Redesigning a nanobody against dynein light chain

The target is dynein light chain from Sphaeropleales: MASGVELRKAVIKNADMSEEMQADAVDCATQALEKYNIEKDIAAYIKKEFDKKYNPTWHCIVGRNFGSYVTHETKHFIYFYLGQVAILLFKSG

The starting nanobody, numbered sequentially along its chain, is: QVQLVESGGGLVQAGGSLRLSCAASGSNFRLYGMGWYRQAPGKQRELVAAITPKGGAKYADSVKGRFTLSRDNAKNTVYLQMNSLKPEDTAVYYCNVLSDDDYWGQGTQVTVSS

Computed backbone of the complex, before any changes:
């Protein structure tokens, strides 16, 4: 593939999270999708990076078609698409 | 409503430099990636550089090492520094927000003469 640059569109569907942290989530997910093809590895990468930067305990779900219902700490929840991949990231612990 | 205003284009000799600016308004700019596209006459619009919300930049192979993309979230502005310009860089350059929105400005013309 020598044709050009690819960067996936972000669509934030629901967020209870500071703008700086939301920007970090989009950035982190972009890096994860560049490094990994398997959804569980993408989720692990994002969770681990957020645990490092924002303290444990984060949870991350990555997929294309899933339902979810979670309890999260106030200001520590985001649900977004990056391209066609849905990413749920929240802190609960 | 997103409004995008590109500026900084012009006529420059091969080997020269230009710095393009894109000012965005009416959006939550800092949450989204931004892209610079170009379109030469008779060609399809192509993405040449893109930048993540926190500043991670990627480039098309044809411009790597010559173009640098940066952003100033406080000013809602992205910048494309274009160095070592070649005649094949001649195009109208557009910026765009990498989100659901599909808004385009008028673009800014870059013409590189030999």
């Amino acid at each position: 593939m020598a044709s050009g640059v690819e960067l996936r569109k972000a669509v934030i569907k629901n967020a209870d999270m500071s703008e700086e942290m939301q920007a970090d989530a989009v950035d982190c997910a972009t890096q994860a999708l560049e490094k990994y093809n398997i959804e569980k590895d993408i989720a692990a990468y994002i969770k681990k990076e957020f645990d490092k930067k924002y303290n444990p305990t984060w949870h991350c779900i990555v997929g294309r078609n899933f339902g979810s219902y979670v309890t999260h700490e106030t200001k520590h929840f985001i649900y977004f698409y990056l391209g066609q991949v849905a990413i749920l990231l929240f802190k609960s612990g | 409503q997103v409004q995008l205003v590109e500026s900084g284009g012009g006529l420059v000799q091969a080997g020269g430099s230009l710095r393009l600016s894109c000012a965005a308004s009416g959006s939550n700019f800092r949450l989204y990636g931004m892209g610079w596209y170009r379109q030469a006459p008779g060609k399809q619009r192509e993405l040449v550089a893109a930048i993540t919300p926190k500043g991670g930049a990627k480039y098309a192979d044809s411009v790597k090492g010559r173009f640098t993309l940066s952003r100033d979230n406080a000013k809602n502005t992205v910048y494309l520094q274009m160095n070592s310009l070649k005649p094949e860089d001649t195009a109208v350059y557009y910026c765009n927000v990498l989100s659901d929105d599909d808004y385009w400005g008028q673009g800014t013309q870059v013409t590189v003469s030999s």

Every structure and binding outcome here is a prediction, and nothing has been measured.

The first mutant changes Asn28 to Ser in CDR1, Lys54 to Leu in CDR2, and Leu98 to Tyr and Asp100 to Glu in CDR3. On the target, Asn28 hydrogen-bonds to Glu19, Lys54 forms salt bridges with Glu20 and Asp24, Leu98 rests against Leu7 and Lys9, and Asp100 touches Val11. Carrying these changes, the predicted complex is far more stable, and this becomes the working design. Ser28 and Glu100 keep the old contacts. Leu54 gives up the salt bridges but still lies along the target's helix at Ala23, Asp24 and Asp27, while Tyr98 covers Glu6 and Leu7 and keeps a backbone hydrogen bond to Ala10. Better surface packing may explain the gain, though no single change can claim it.

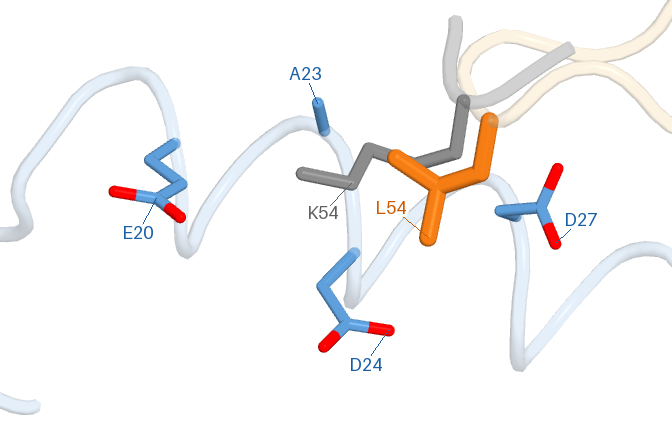
Lys54 to Leu beside target Glu20, Ala23, Asp24 and Asp27, with the old side chain gray, the new one orange and the target's residues blue. The close-ups each come from a single predicted structure, whose polar contacts are dashed; the text goes by what most predictions agree on, which may be fewer bonds.

Next come Pro53 to Lys and Gly55 to Tyr in CDR2. Pro53 sits against target Ala23, Val26 and Asp27, and Gly55 just grazes Asp27. This mutant is predicted to bind much less tightly than the working design. It has no reliable docked structure, but a loop this close to the helix may lack room for larger side chains.

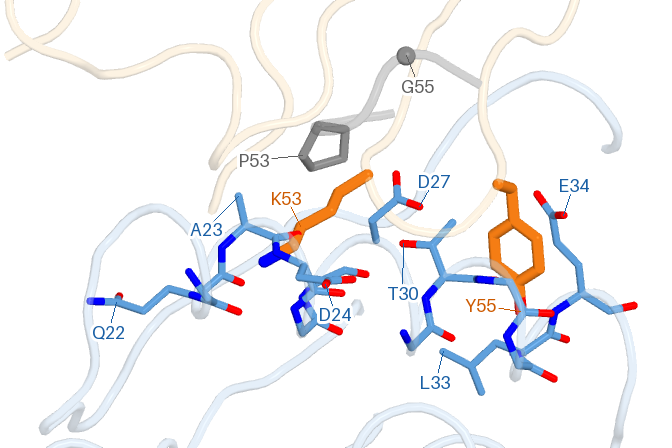
Pro53 to Lys and Gly55 to Tyr, overlaid on the earlier pose near target Ala23, Val26 and Asp27.

Another mutant takes Leu54 to Lys and Glu100 to Val, at residues that touch the target's helix and its Val11, respectively. Swap these in and the nanobody ends up a far weaker binder in the model. Val100 still meets Val11. Lys54 regains a salt bridge to Asp24 but also sits near the target's Lys53, and repulsion between those positive charges may offset the benefit.

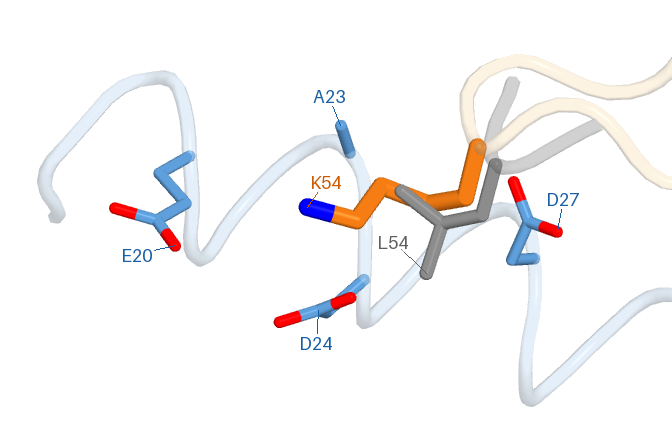
Leu54 to Lys beside target Glu20, Ala23, Asp24 and Asp27.

Now Ser28 goes to Asn, Leu31 to Ile, Tyr98 to Met and Glu100 to Asp. Ser28 bonds to target Glu19, Leu31 nestles against Glu19, Gln22 and Ala23, Tyr98 covers Glu6 and Leu7, and Glu100 touches Val11. With these applied, predicted binding is greatly reduced. Asn28 and Asp100 hold their contacts, but Ile31 misses Ala23, Met98 misses Glu6, and the binder's Leu47 and Thr52 slip off Glu6 and Leu7. Thinner packing on this target loop is a plausible cause.

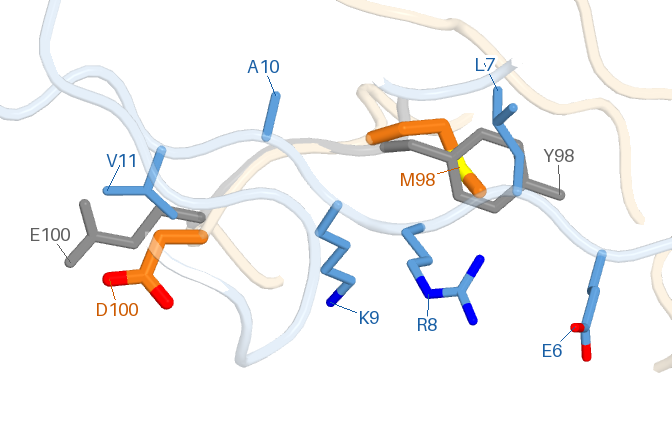
Tyr98 to Met and Glu100 to Asp along target Glu6 through Val11.

The following mutant pairs Ser28 to Asn with Tyr98 to Leu, again altering the contacts with target Glu19 and with Glu6 and Leu7. If we introduce both, the model gives much looser binding. No dependable pose emerges, so contacts cannot say why, especially as both residues were present in the starting nanobody.

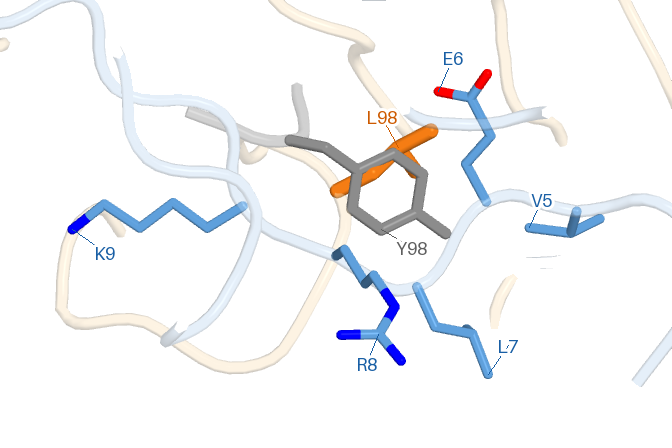
Tyr98 to Leu near target Val5 through Lys9.

In and around CDR2, we try Ala50 to Ile, Leu54 to Arg, Gly55 to Lys and Lys58 to Met. Ala50 touches target Val5 and Leu7, Leu54 and Gly55 lie by Asp27, and Lys58 touches Val5 and forms a salt bridge with Glu34. Against the working design, this mutant loses heavily on predicted affinity. Its placement is uncertain, but Met cannot form that salt bridge, and added positive charge near the target's Lys53 could also hurt.

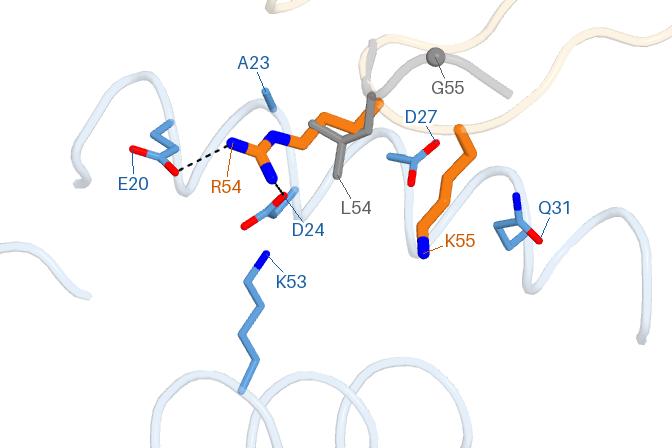
Leu54 to Arg and Gly55 to Lys near target Asp24, Asp27 and Lys53.

In CDR1, Leu31 to Ile comes with Met34 to Val. Leu31 contacts target Glu19, Gln22 and Ala23, while Met34 has no consistent partner on the target. With this pair, the modelled complex appears more stable, and it becomes the working design. Ile31 keeps those contacts and reaches Ile12, and Tyr98 now touches Lys9. Branched Ile may fit well between the target's strand and helix, but it missed Ile12 in the earlier mutant, so Val34 or other surrounding residues may help position it.

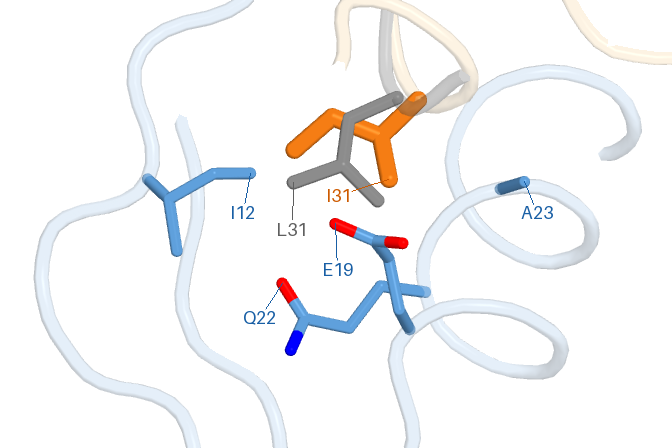
Leu31 to Ile among target Ile12, Glu19, Gln22 and Ala23.

Then Ile31 goes to Tyr and Pro53 to Met. Ile31 occupies the site between target Ile12 and the helix, and Pro53 meets Ala23, Val26 and Asp27. The prediction is for much weaker binding. The model cannot settle on a pose; a rigid ring at 31 may be hard to fit, or CDR2 may need proline's constraint.

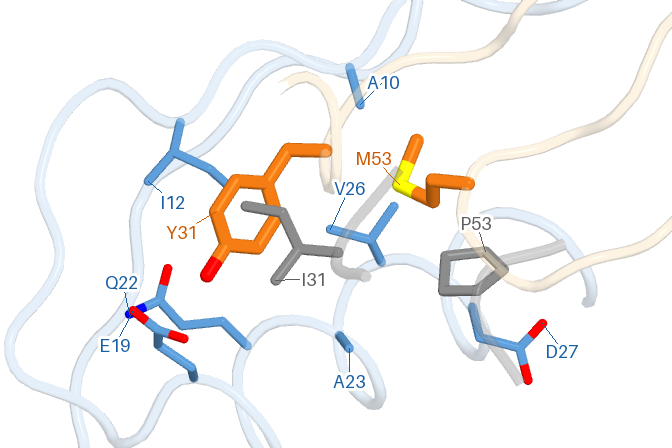
Ile31 to Tyr and Pro53 to Met near target Ile12, Gln22, Ala23 and Val26.

The next pair is Ile31 to Arg, at that same site, and Tyr98 to Asn, where the ring contacts target Glu6, Leu7 and Lys9. Swap them in and the nanobody is expected to bind about as well as the working design, which stays in place. Arg31 still packs against Ile12, Glu19 and Gln22 and adds a hydrogen bond to Gln22. Asn98 covers less but bonds to the backbone of Arg8, keeping the Ala10 backbone bond too. New hydrogen bonds may make up for lost packing.

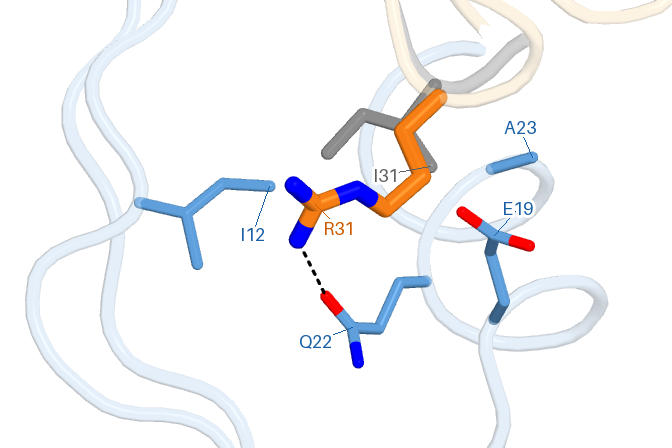
Ile31 to Arg among target Ile12, Glu19, Gln22 and Ala23.

Leu54 to Tyr is tried with Ser99 to Lys. Leu54 lies on target Ala23, Asp24 and Asp27, and Ser99 only brushes Lys9 and Ala10. With both applied, computed binding drops sharply. There is no trustworthy pose, though Tyr might crowd the helix and Lys99 might repel the target's Lys9.

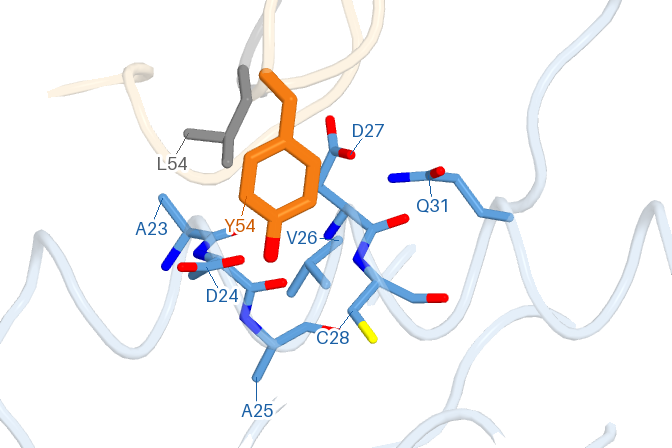
Leu54 to Tyr, overlaid on the earlier pose near target Ala23, Asp24 and Asp27.

Now Arg30 goes to Gly in CDR1 and Asp102 to Phe in CDR3. Arg30 leans on target Glu19 and Glu20, and Asp102 forms a salt bridge with Lys9. If we make these changes, we see tighter predicted binding, and this mutant becomes the working design. Gly30 only skims Ala23 and Phe102 makes no lasting contact, but Tyr98 gains a hydrogen bond to Glu6 and packing against Arg8. The benefit may be indirect, with the loops settling so that Tyr98 fits better.

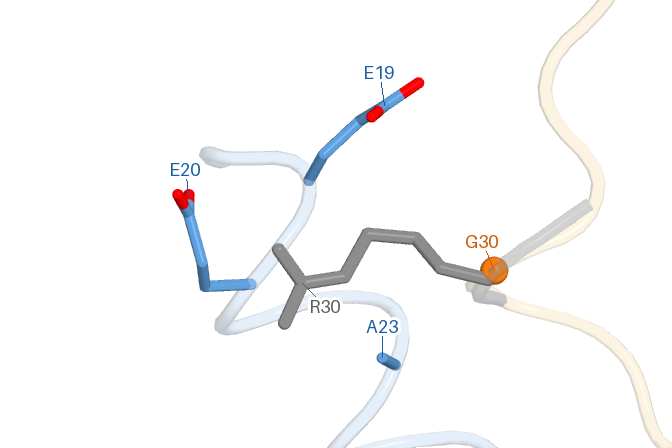
Arg30 to Gly near target Glu19, Glu20 and Ala23.

Gly30 to Arg and Gly33 to Pro follow, at CDR1 positions that scarcely reach target Ala23 and Leu7, respectively. Compared with the working design, this mutant falls far behind on predicted affinity. Arg30 touches Glu19 and Pro33 touches Leu7, yet Tyr98 loses its hydrogen bond to Glu6. Replacing flexible glycines may shift CDR1 and disturb the neighboring CDR3.

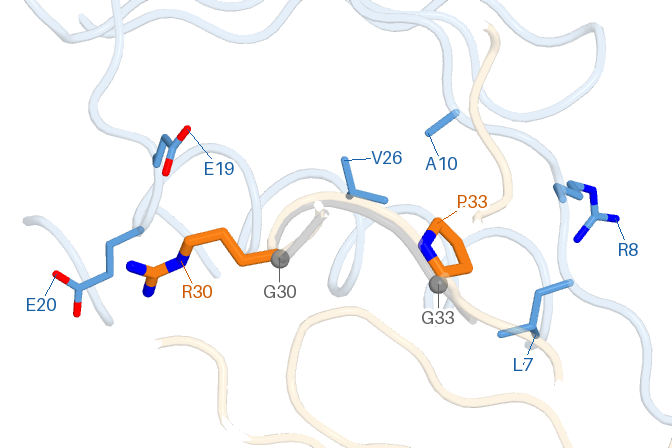
Gly30 to Arg and Gly33 to Pro near target Leu7, Glu19 and Glu20.

Another mutant combines Ile31 to Leu, Leu54 to Lys, Tyr98 to Gln and Glu100 to Asp. On the target, these positions contact the Ile12 site, the helix around Asp24, Glu6 through Ala10, and Val11, respectively. Carrying them, the modelled complex looks far less stable. Lys54 and Asp100 form salt bridges with Asp24 and Lys9, and Gln98 bonds to the Arg8 backbone. However, Leu31 misses Ile12, Gln98 misses Glu6, Lys54 again nears the target's Lys53, and the binder's Ala50 and Thr52 lose their packing on Leu7. The new polar contacts apparently cannot cover these costs.

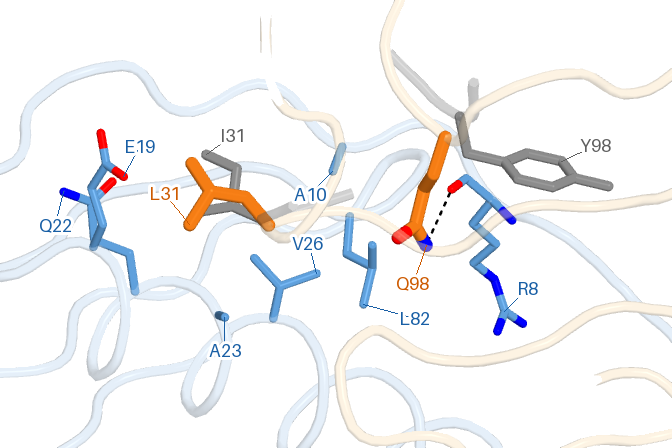
Tyr98 to Gln and Ile31 to Leu near target Arg8, Ala10, Glu19, Gln22 and Ala23.

Next are Ile31 to Ala and Thr52 to Ser. Ile31 bridges target Ile12 and the helix, while Thr52 packs against Leu7 and hydrogen-bonds to Asp27. This mutant is predicted to hold the target much less tightly. No clear pose is found, but both changes remove carbon atoms, which probably leaves gaps in the packing.

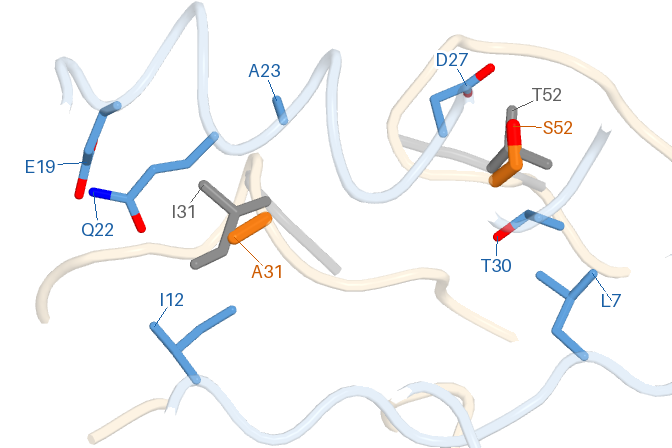
Ile31 to Ala and Thr52 to Ser, overlaid on the earlier pose near target Leu7, Ile12, Gln22 and Asp27.

In CDR3, Tyr98 goes to Met and Ser99 to Asp. Tyr98 stretches along target Glu6 through Ala10, and Ser99 lightly touches Lys9 and Ala10. Swap these in and we get a much weaker predicted binder. Its docking is unresolved, although Met lacks the polar group that lets Tyr or Asn make a side-chain hydrogen bond here.

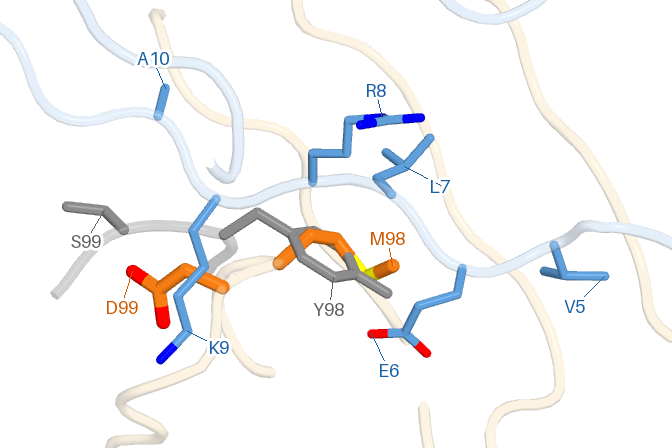
Tyr98 to Met and Ser99 to Asp, overlaid on the earlier pose along target Val5 through Ala10.

We also try Gly30 to Asp, Ile31 to Arg, Ile51 to Val and Thr52 to Tyr. Gly30 and Ile51 graze target Ala23 and Leu7, respectively, Ile31 fills the Ile12 site, and Thr52 links Leu7 and Asp27. With these applied, expected binding is greatly reduced, and the model offers no convincing pose. Arg31 was tolerated alongside Asn98, so suspicion falls more on bulky Tyr52, or on Asp30 near the target's acidic Glu19 and Glu20.

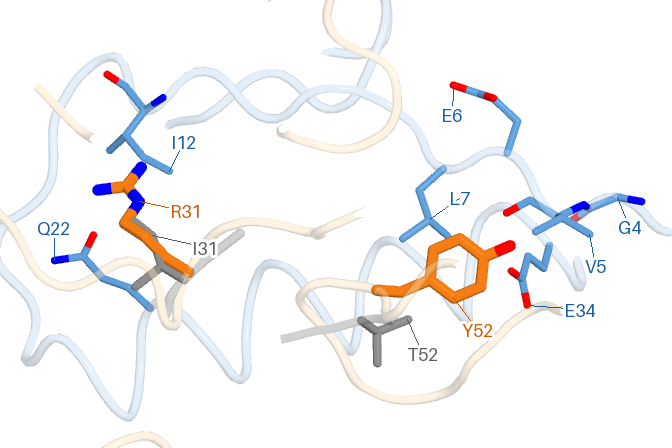
Ile31 to Arg and Thr52 to Tyr, overlaid on the earlier pose near target Val5, Leu7, Ile12 and Gln22.

The best design overall is the working design that gained Gly30 and Phe102, and it also carries Ser28, Ile31, Val34, Leu54, Tyr98 and Glu100. It has a confidently modelled interface and is predicted to bind far better than the starting nanobody: QVQLVESGGGLVQAGGSLRLSCAASGSSFGIYGVGWYRQAPGKQRELVAAITPLGGAKYADSVKGRFTLSRDNAKNTVYLQMNSLKPEDTAVYYCNVYSEDFYWGQGTQVTVSS

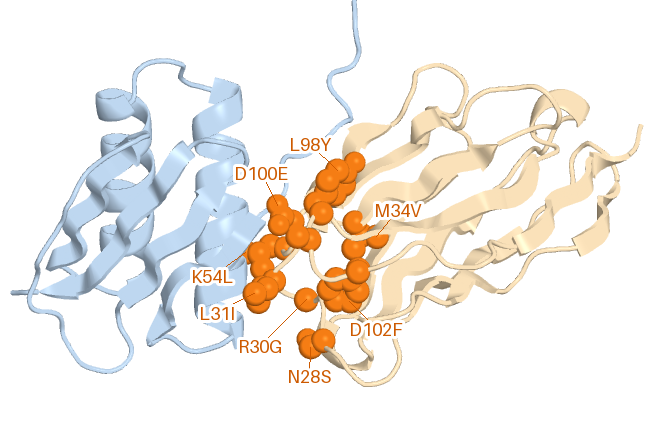
The final complex, with the target pale blue, the binder pale orange and side chains that differ from the start as orange spheres.

The changes always came in groups, so preferences at single positions are inferences. The predictions favor a binder that grips both the target's Val5 to Ile12 stretch and its neighboring helix. At binder position 98 they favor Tyr, which packs broadly, hydrogen-bonds to Glu6 and pairs its backbone with Ala10. At 31 they favor Ile, reaching from target Ile12 to the helix, though Arg31 with Asn98 is a comparable polar alternative.

Along the helix, the favored binder keeps compact Thr52 bonded to Asp27, Pro53 against Ala23 and Val26, uncharged Leu54 over Asp24, and Lys58 paired with Glu34. Its Leu47 and Ala50 cover the target's Val5 to Leu7 loop, Tyr32 and Glu100 meet Ala10 and Val11, and positions 30, 33 and 55 are glycines. The predictions discourage extra bulk in CDR2, trimming the side chains at 31 and 52 together, and positive charge at 54, even though the helix beside it is acidic.